# Tuning a minibinder against a Microvirga DUF4402 protein

The starting design is an 81-residue minibinder that lays its first and third helices against a DUF4402 domain-containing protein from Microvirga.

Target sequence: MGNRRKILTTALMAVLTGPAIAGPFDRTPRAVGIAVNGRLRLAGLDLQFELDRCEGRERIECRFSSARTSLVATGRAEPPRTGEITIASDLLATDAAGDVHDHVAEAMSALGATMEIFDAKLQPGRRSRLLADLPGTALRDGQSEGDGIAAHYSLAFDQGADGMLTITIVPKR

Starting design: RMKIIKRLLESMLSHLRFLIEEASESGILSEEERKEAEEALKIAEKLVKEIVETGNTDGLPEVFRKYIDIVQSLARKFRRR

Predicted complex (target, then binder):
């Protein structure tokens, strides 16, 4: 016969020692696009990403798109984890409304929302500096990298015929 | 590469000019704030001119820092309304 007091104490200890508190990247790739859209709405921005598809089994890739920007999250559902977020824009797309600036601004707005969700301890001044330095250095050098607190950021400008801007966000250990 | 850089920089300056004008017309800038914003824009214009004329891209990070600083400062002022 089990002691009811011991059983309750054991169950309480299991709850207290249960799964670690989920980090911002401890979510499915689908949940990434939902969270980014939520942050963009709170910021009062019209930019929203529509889910195009999620594919895969062990490695899940969810692709989202807006008028000028794609957002792709890759990870797993069980346990929920996103290991990579890619934001991309074709700077020379002829069917896009607006110019190169509109494409860059939209992609950088998505990056800013992503930083606020996935790197929330990053100070606003440091976030602003990354948002300036990543594209400025990448335009100068072809690519740039920078560290936040929770994530590593890479930005590249493909200077060939495609004119592609690509931003990659990965969790730091 | 230089064509994309030139188009982007010119559009960034045009955007800054538009935002400063909108903020002034909306009455959310003090005269001192307007002068500071216009001076920051002049500095950005000078940096862009140097990059476009010389092809030397060393100043690109500074142009983006000026751009982001101005945009974020103005965005905060619009939100306070």
């Amino acid at each position: 016969m089990g002691n009811r007091r011991k059983i309750l104490t054991t169950a309480l200890m299991a709850v207290l020692t249960g799964p670690a508190i989920a980090g911002p990247f401890d979510r499915t790739p689908r949940a990434v696009g939902i969270a980014v859209n939520g942050r963009l709405r709170l910021a009062g921005l019209d930019l929203q990403f529509e889910l195009d598809r999620c594919e895969g089994r062990e490695r899940i890739e969810c692709r989202f798109s807006s008028a000028r920007t794609s957002l792709v999250a890759t990870g797993r559902a069980e346990p929920p984890r996103t290991g990579e977020i890619t934001i991309a824009s074709d700077l020379l797309a002829t069917d896009a409304a607006g110019d190169v600036h509109d494409h860059v601004a939209e992609a950088m707005s998505a990056l800013g929302a992503t930083m606020e969700i996935f790197d929330a301890k990053l100070q606003p001044g440091r976030r602003s500096r990354l948002l300036a330095d990543l594209p400025g250095t990448a335009l100068r050098d072809g690519q740039s990298e920078g560290d936040g607190i929770a994530a590593h950021y890479s930005l590249a400008f493909d200077q060939g015929a495609d004119g592609m801007l690509t931003i990659t966000i990965v969790p730091k250990r | 590469r230089m064509k994309i850089i030139k188009r982007l920089l010119e559009s960034m300056l045009s955007h800054l000019r538009f935002l400063i004008e909108e903020a002034s017309e909306s009455g959310i800038l003090s005269e001192e704030e307007r002068k500071e914003a216009e001076e920051a824009l002049k500095i950005a214009e000078k940096l862009v001119k140097e990059i476009v004329e010389t092809g030397n891209t060393d100043g690109l990070p500074e142009v983006f820092r000026k751009y982001i600083d101005i945009v974020q400062s103005l965005a905060r002022k619009f939100r306070r309304r």

On binder helix 1, I4 touches target L92, L8 rests against target V100, H101 and V104, and S11 hydrogen-bonds to target D99. On helix 3, F64 covers target A132, P135, G136 and L139, while R65 forms a salt bridge with target D133.

All structures and binding changes here are computational predictions, not observations. Each variant mutates the parent sequence, the best binder up to that point, and is compared with it.

## 1. I4F

Q: What does an aromatic ring do early in helix 1?

A: I4F is predicted to impair binding. The side chain leaves target L92 for target L91, L139 and F157, while binder L8 loses target H101. The bulkier ring may shift how the helix sits.

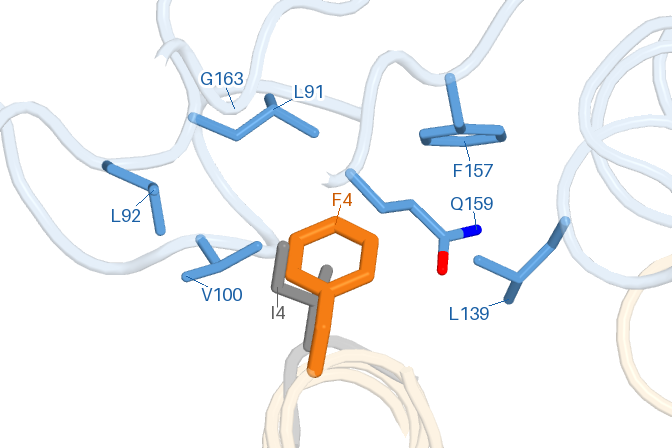
I4F near target L91, L92, L139 and F157, with the old side chain gray, the new one orange and target residues blue. Throughout, dashed lines are the polar contacts of just the one model drawn; the text follows the consensus of the predictions, so the two can differ.

## 2. R1N+F64Y

Q: What follows from an uncharged first residue and a hydroxyl on ring 64?

A: With R1N+F64Y, predicted affinity increases. Position 1 lets go of target Q159, Y64 keeps the phenylalanine's partners, and binder L8 gains target L139 and F157. This variant cannot separate the two mutations, and both carry forward.

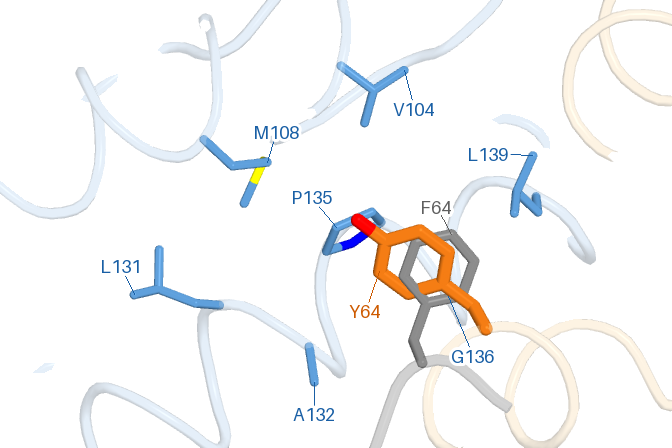
F64Y beside target A132, P135, G136 and L139.

## 3. V71F

Q: How does a larger side chain fare late in helix 3?

A: V71F makes the modelled interaction much weaker. Neither residue steadily touches the target, yet binder S11 loses its hydrogen bonds to target H101. The ring may disturb the binder's own packing.

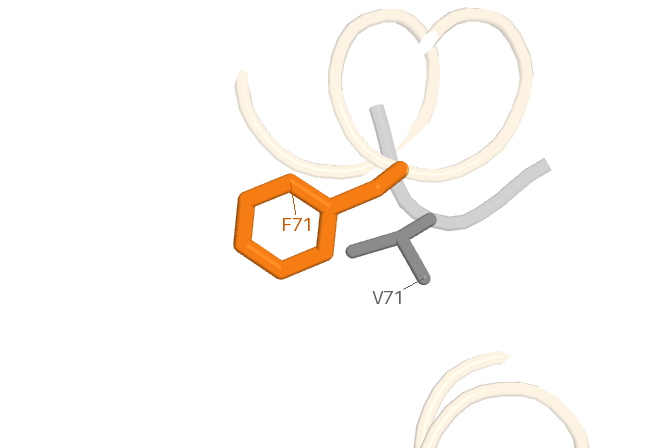
V71F, with no target residue close enough to draw.

## 4. L8Y+P61R

Q: What if both contacting helices receive a larger residue?

A: The predicted effect of L8Y+P61R is strongly negative, with no reliable placement of the binder. L8 had occupied a largely hydrophobic patch including target V100, V104, L139 and F157, and P61 had touched target G136 and R140. Crowding or charge repulsion could be responsible.

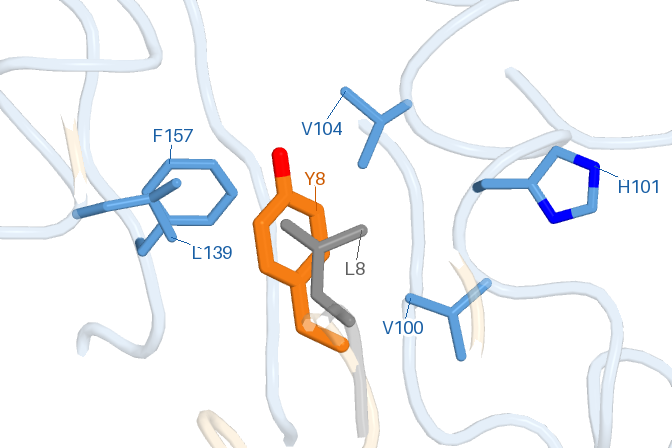
L8Y laid onto the parent's pose, among target V100, V104, L139 and F157.

## 5. L8Y+H15L

Q: And tyrosine at 8 paired with leucine at 15?

A: Predicted affinity decreases sharply for L8Y+H15L, and the pose is again uncertain. H15L replaces a polar neighbor of target H101. Tyrosine is common to variants 4 and 5, suggesting it is too big here, though it is not tested alone.

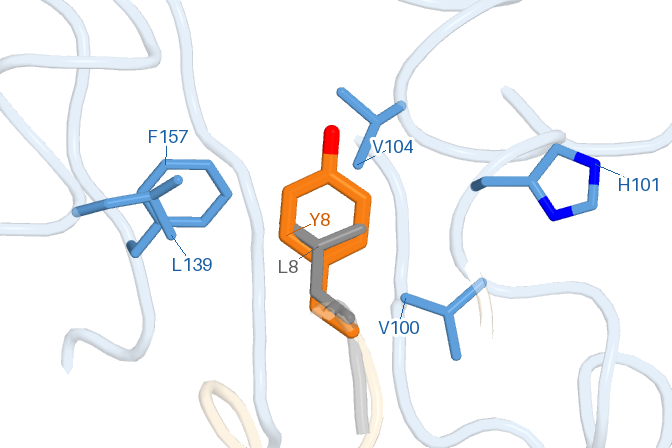
L8Y laid onto the parent's pose, near target V100, H101 and V104.

## 6. H15F

Q: What happens when one ring replaces another at 15?

A: H15F is predicted to impair binding severely. F15 still touches target H101, but binder S11 loses its hydrogen bonds to that residue and binder Y67 gains one. Histidine's smaller, polar ring may better support the parent's arrangement.

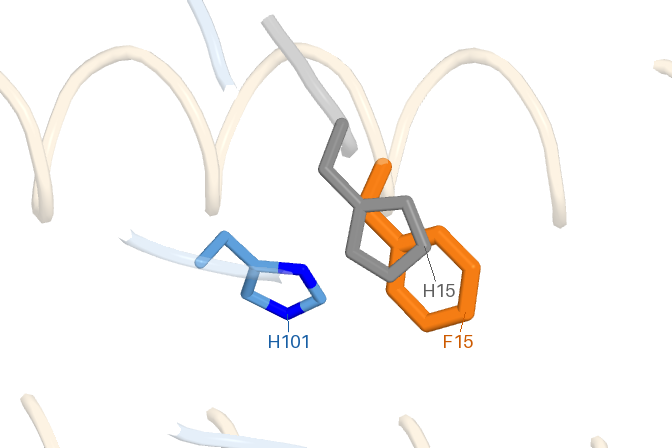
H15F next to target H101.

## 7. K3R

Q: Does the kind of positive side chain at 3 matter?

A: K3R leaves predicted affinity essentially unchanged. Arginine rests on target L92, which lysine only grazes, but the added contact brings no clear benefit. K3 stays.

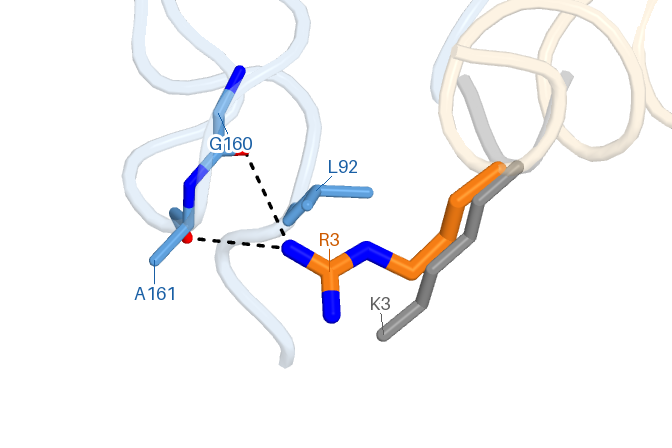
K3R near target L92, G160 and A161.

## 8. N1S

Q: What does a smaller polar residue do at the binder's N-terminus?

A: The modelled interaction gets stronger with N1S. Serine settles against target Q159, whereas asparagine has no lasting partner. That contact may help secure the end of the chain. S1 joins the parent sequence.

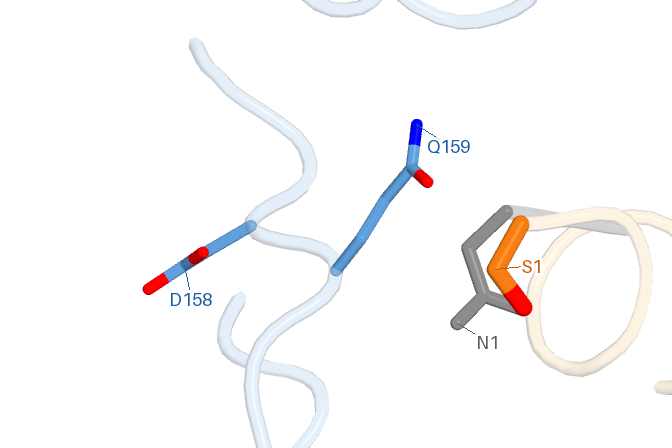
N1S beside target D158 and Q159.

## 9. S11A+R65Y

Q: What comes of changing a polar contact on each helix?

A: S11A+R65Y has a strongly negative predicted effect, and the binder's position becomes uncertain. Alanine lacks the hydroxyl of S11, which had hydrogen-bonded to target V100 and H101. Tyrosine cannot form R65's salt bridge with target D133. Either loss could matter.

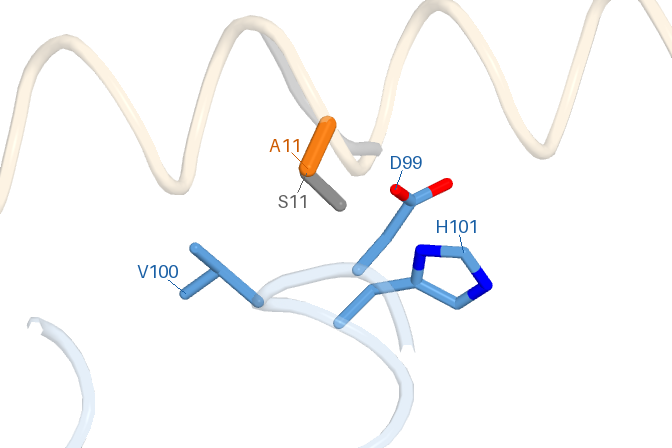
S11A laid onto the parent's pose, by target D99, V100 and H101.

## 10. I4R+Y67L

Q: How do a charge at 4 and a leucine at 67 fare?

A: Predicted affinity decreases greatly with I4R+Y67L, and no dependable pose emerges. I4 had touched target G163, while Y67 only brushed target H101. Arginine may suit the hydrophobic surroundings of position 4 poorly, but Y67L could contribute too.

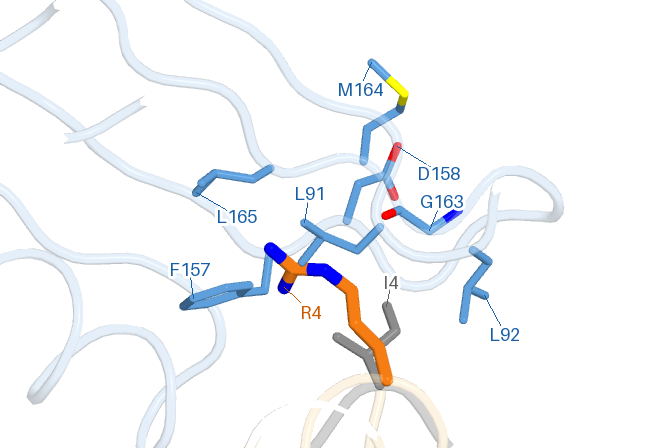
I4R laid onto the parent's pose, near target L91, L92, F157 and G163.

## 11. Y64F

Q: What happens when position 64 returns to phenylalanine?

A: Y64F makes the modelled interaction weaker. The ring keeps its partners, but binder K3 and R7 lose target L92, and I4 loses target G163. This isolates a preference for tyrosine, although no hydrogen bond from its hydroxyl explains it.

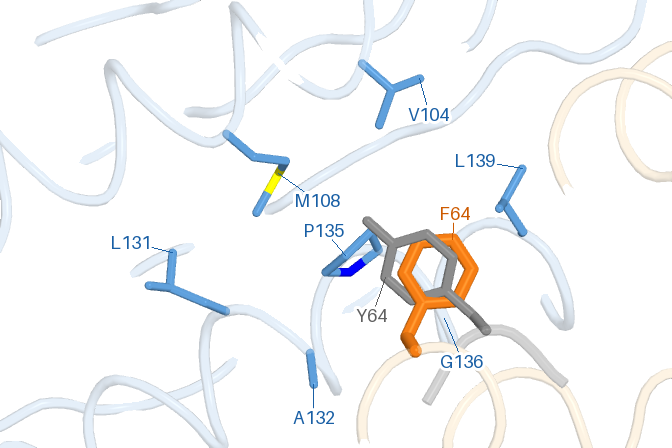
Y64F against target A132, P135, G136 and L139.

## 12. H15F

Q: How does phenylalanine at 15 behave with S1 present?

A: H15F again has a strongly negative predicted effect. Contact with target H101 persists, but binder S11 trades its hydrogen bond to the target V100 backbone for one to target D99. As before, binder L8 loses target F157, suggesting a shifted helix.

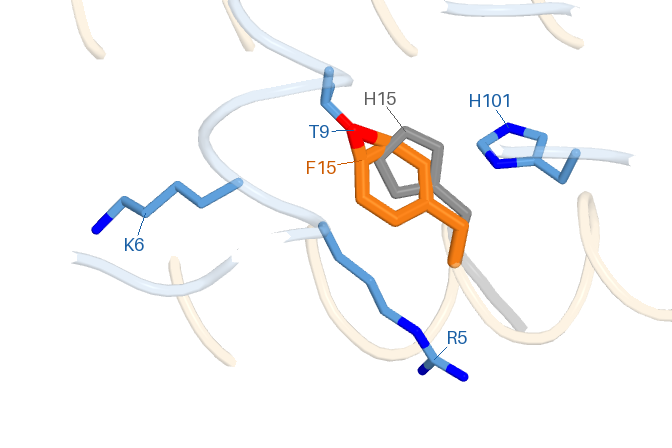
H15F with the old binder laid onto the new pose, near target R5, K6, T9 and H101.

## 13. L8V+L60S

Q: What if two interface leucines shrink?

A: L8V+L60S is predicted to improve binding. V8 gives up target H101 but keeps its hydrophobic partners. S60 retains contact with target L139, hydrogen-bonds to its backbone and reaches target R140. Binder I4, I5 and M12 also gain contacts, so the smaller residues may allow closer seating. Both carry forward, with the credit undivided.

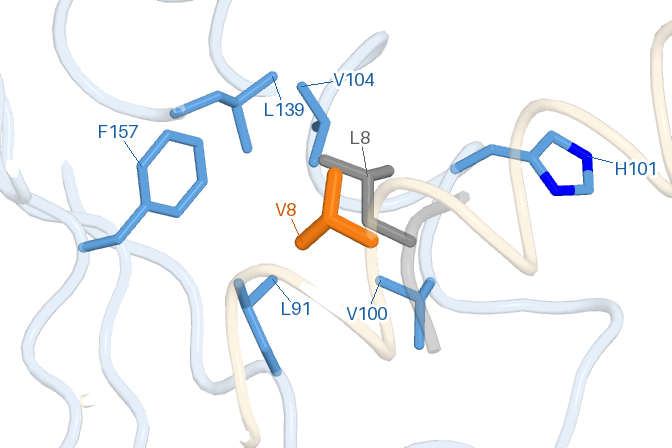
L8V among target V100, V104, L139 and F157.

## 14. I4F+S60L

Q: What do larger residues at 4 and 60 do now?

A: The modelled interaction gets far weaker with I4F+S60L. F4 exchanges target L92 for target L91 and Q159, and L60 loses the hydrogen bond to the target L139 backbone. I4F alone was unfavorable earlier, so both mutations remain suspects.

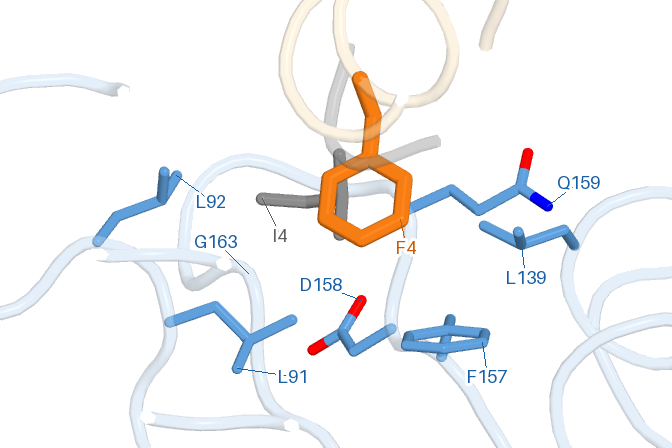
I4F near target L91, L92, F157 and Q159.

## 15. R65Y+Q72F

Q: How do two more aromatics on helix 3 fare?

A: Predicted affinity holds about level with R65Y+Q72F. Y65 replaces the salt bridge to target D133 with a hydrogen bond and touches target A132. Position 72 has no stable target contact either way. The salt bridge appears replaceable, pointing toward S11A in variant 9. The parent sequence stays.

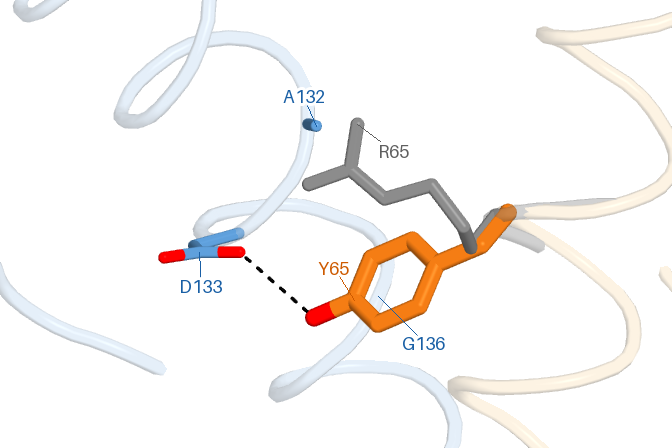
R65Y beside target A132, D133 and G136.

## 16. V8L+H15F

Q: What results from leucine at 8 with phenylalanine at 15?

A: V8L+H15F is predicted to impair binding substantially. Both positions keep their partners, but binder S11 loses its hydrogen bond to the target H101 side chain. H15F alone was already costly, so this says little about V8L.

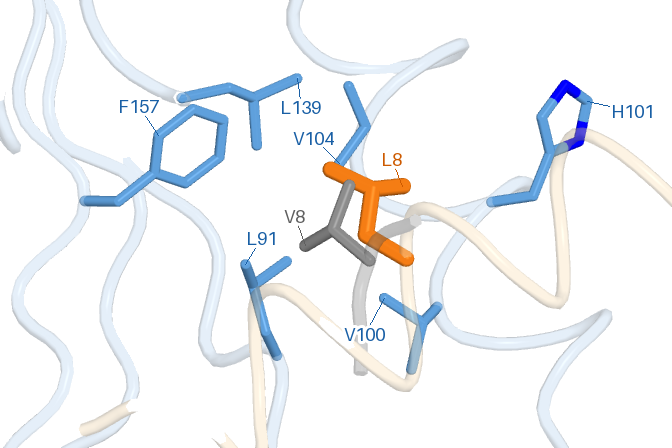
V8L facing target V100, V104, L139 and F157.

## 17. R7K+S60L

Q: What about lysine at 7 with leucine at 60?

A: With R7K+S60L, predicted affinity decreases steeply. Position 7 moves from target V100 to target L92, and L60 again lacks the hydrogen bond to target L139. Variants 14 and 17 together suggest that serine matters, though neither isolates it.

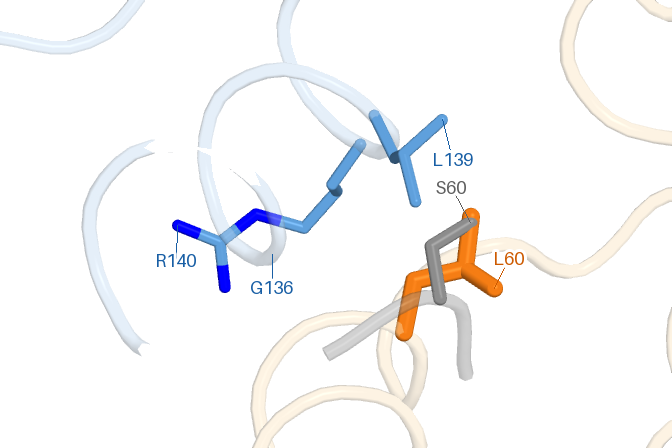
S60L by target G136, L139 and R140.

## What this target wants

The best design is variant 13, carrying R1S+L8V+L60S+F64Y. Its predicted binding is far stronger than the starting design's, and its interface is confidently modelled.

Final design: SMKIIKRVLESMLSHLRFLIEEASESGILSEEERKEAEEALKIAEKLVKEIVETGNTDGSPEVYRKYIDIVQSLARKFRRR

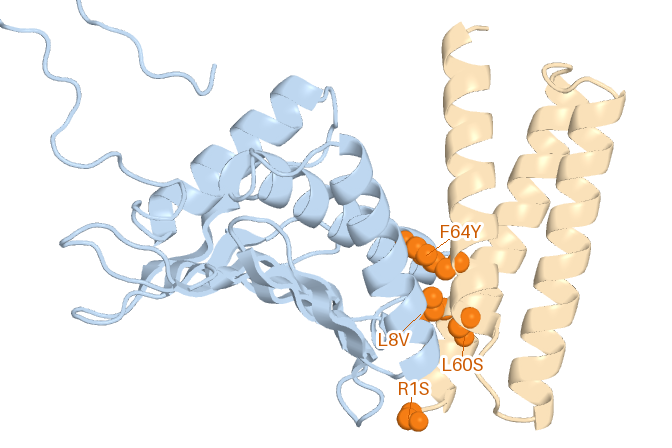
The final complex, with the target pale blue, the binder pale orange and side chains that differ from the start as orange spheres.

On helix 1, the predictions favor compact aliphatic residues, I4 and V8, against the hydrophobic patch formed by target L92, V100, V104, L139 and F157. They also favor polar S11 and H15 at target H101, and serine over asparagine at position 1, beside target Q159.

On helix 3, they favor tyrosine at 64, covering target A132, P135, G136 and L139, and probably a small hydrogen-bonding residue at 60 for the target L139 backbone. Arginine or tyrosine at 65 can pair with target D133.

The predictions argue against phenylalanine at 4, 15 and 71. Less certainly, because they come only in pairs of mutations, they disfavor arginine at 4, tyrosine at 8, alanine at 11 and leucine at 60.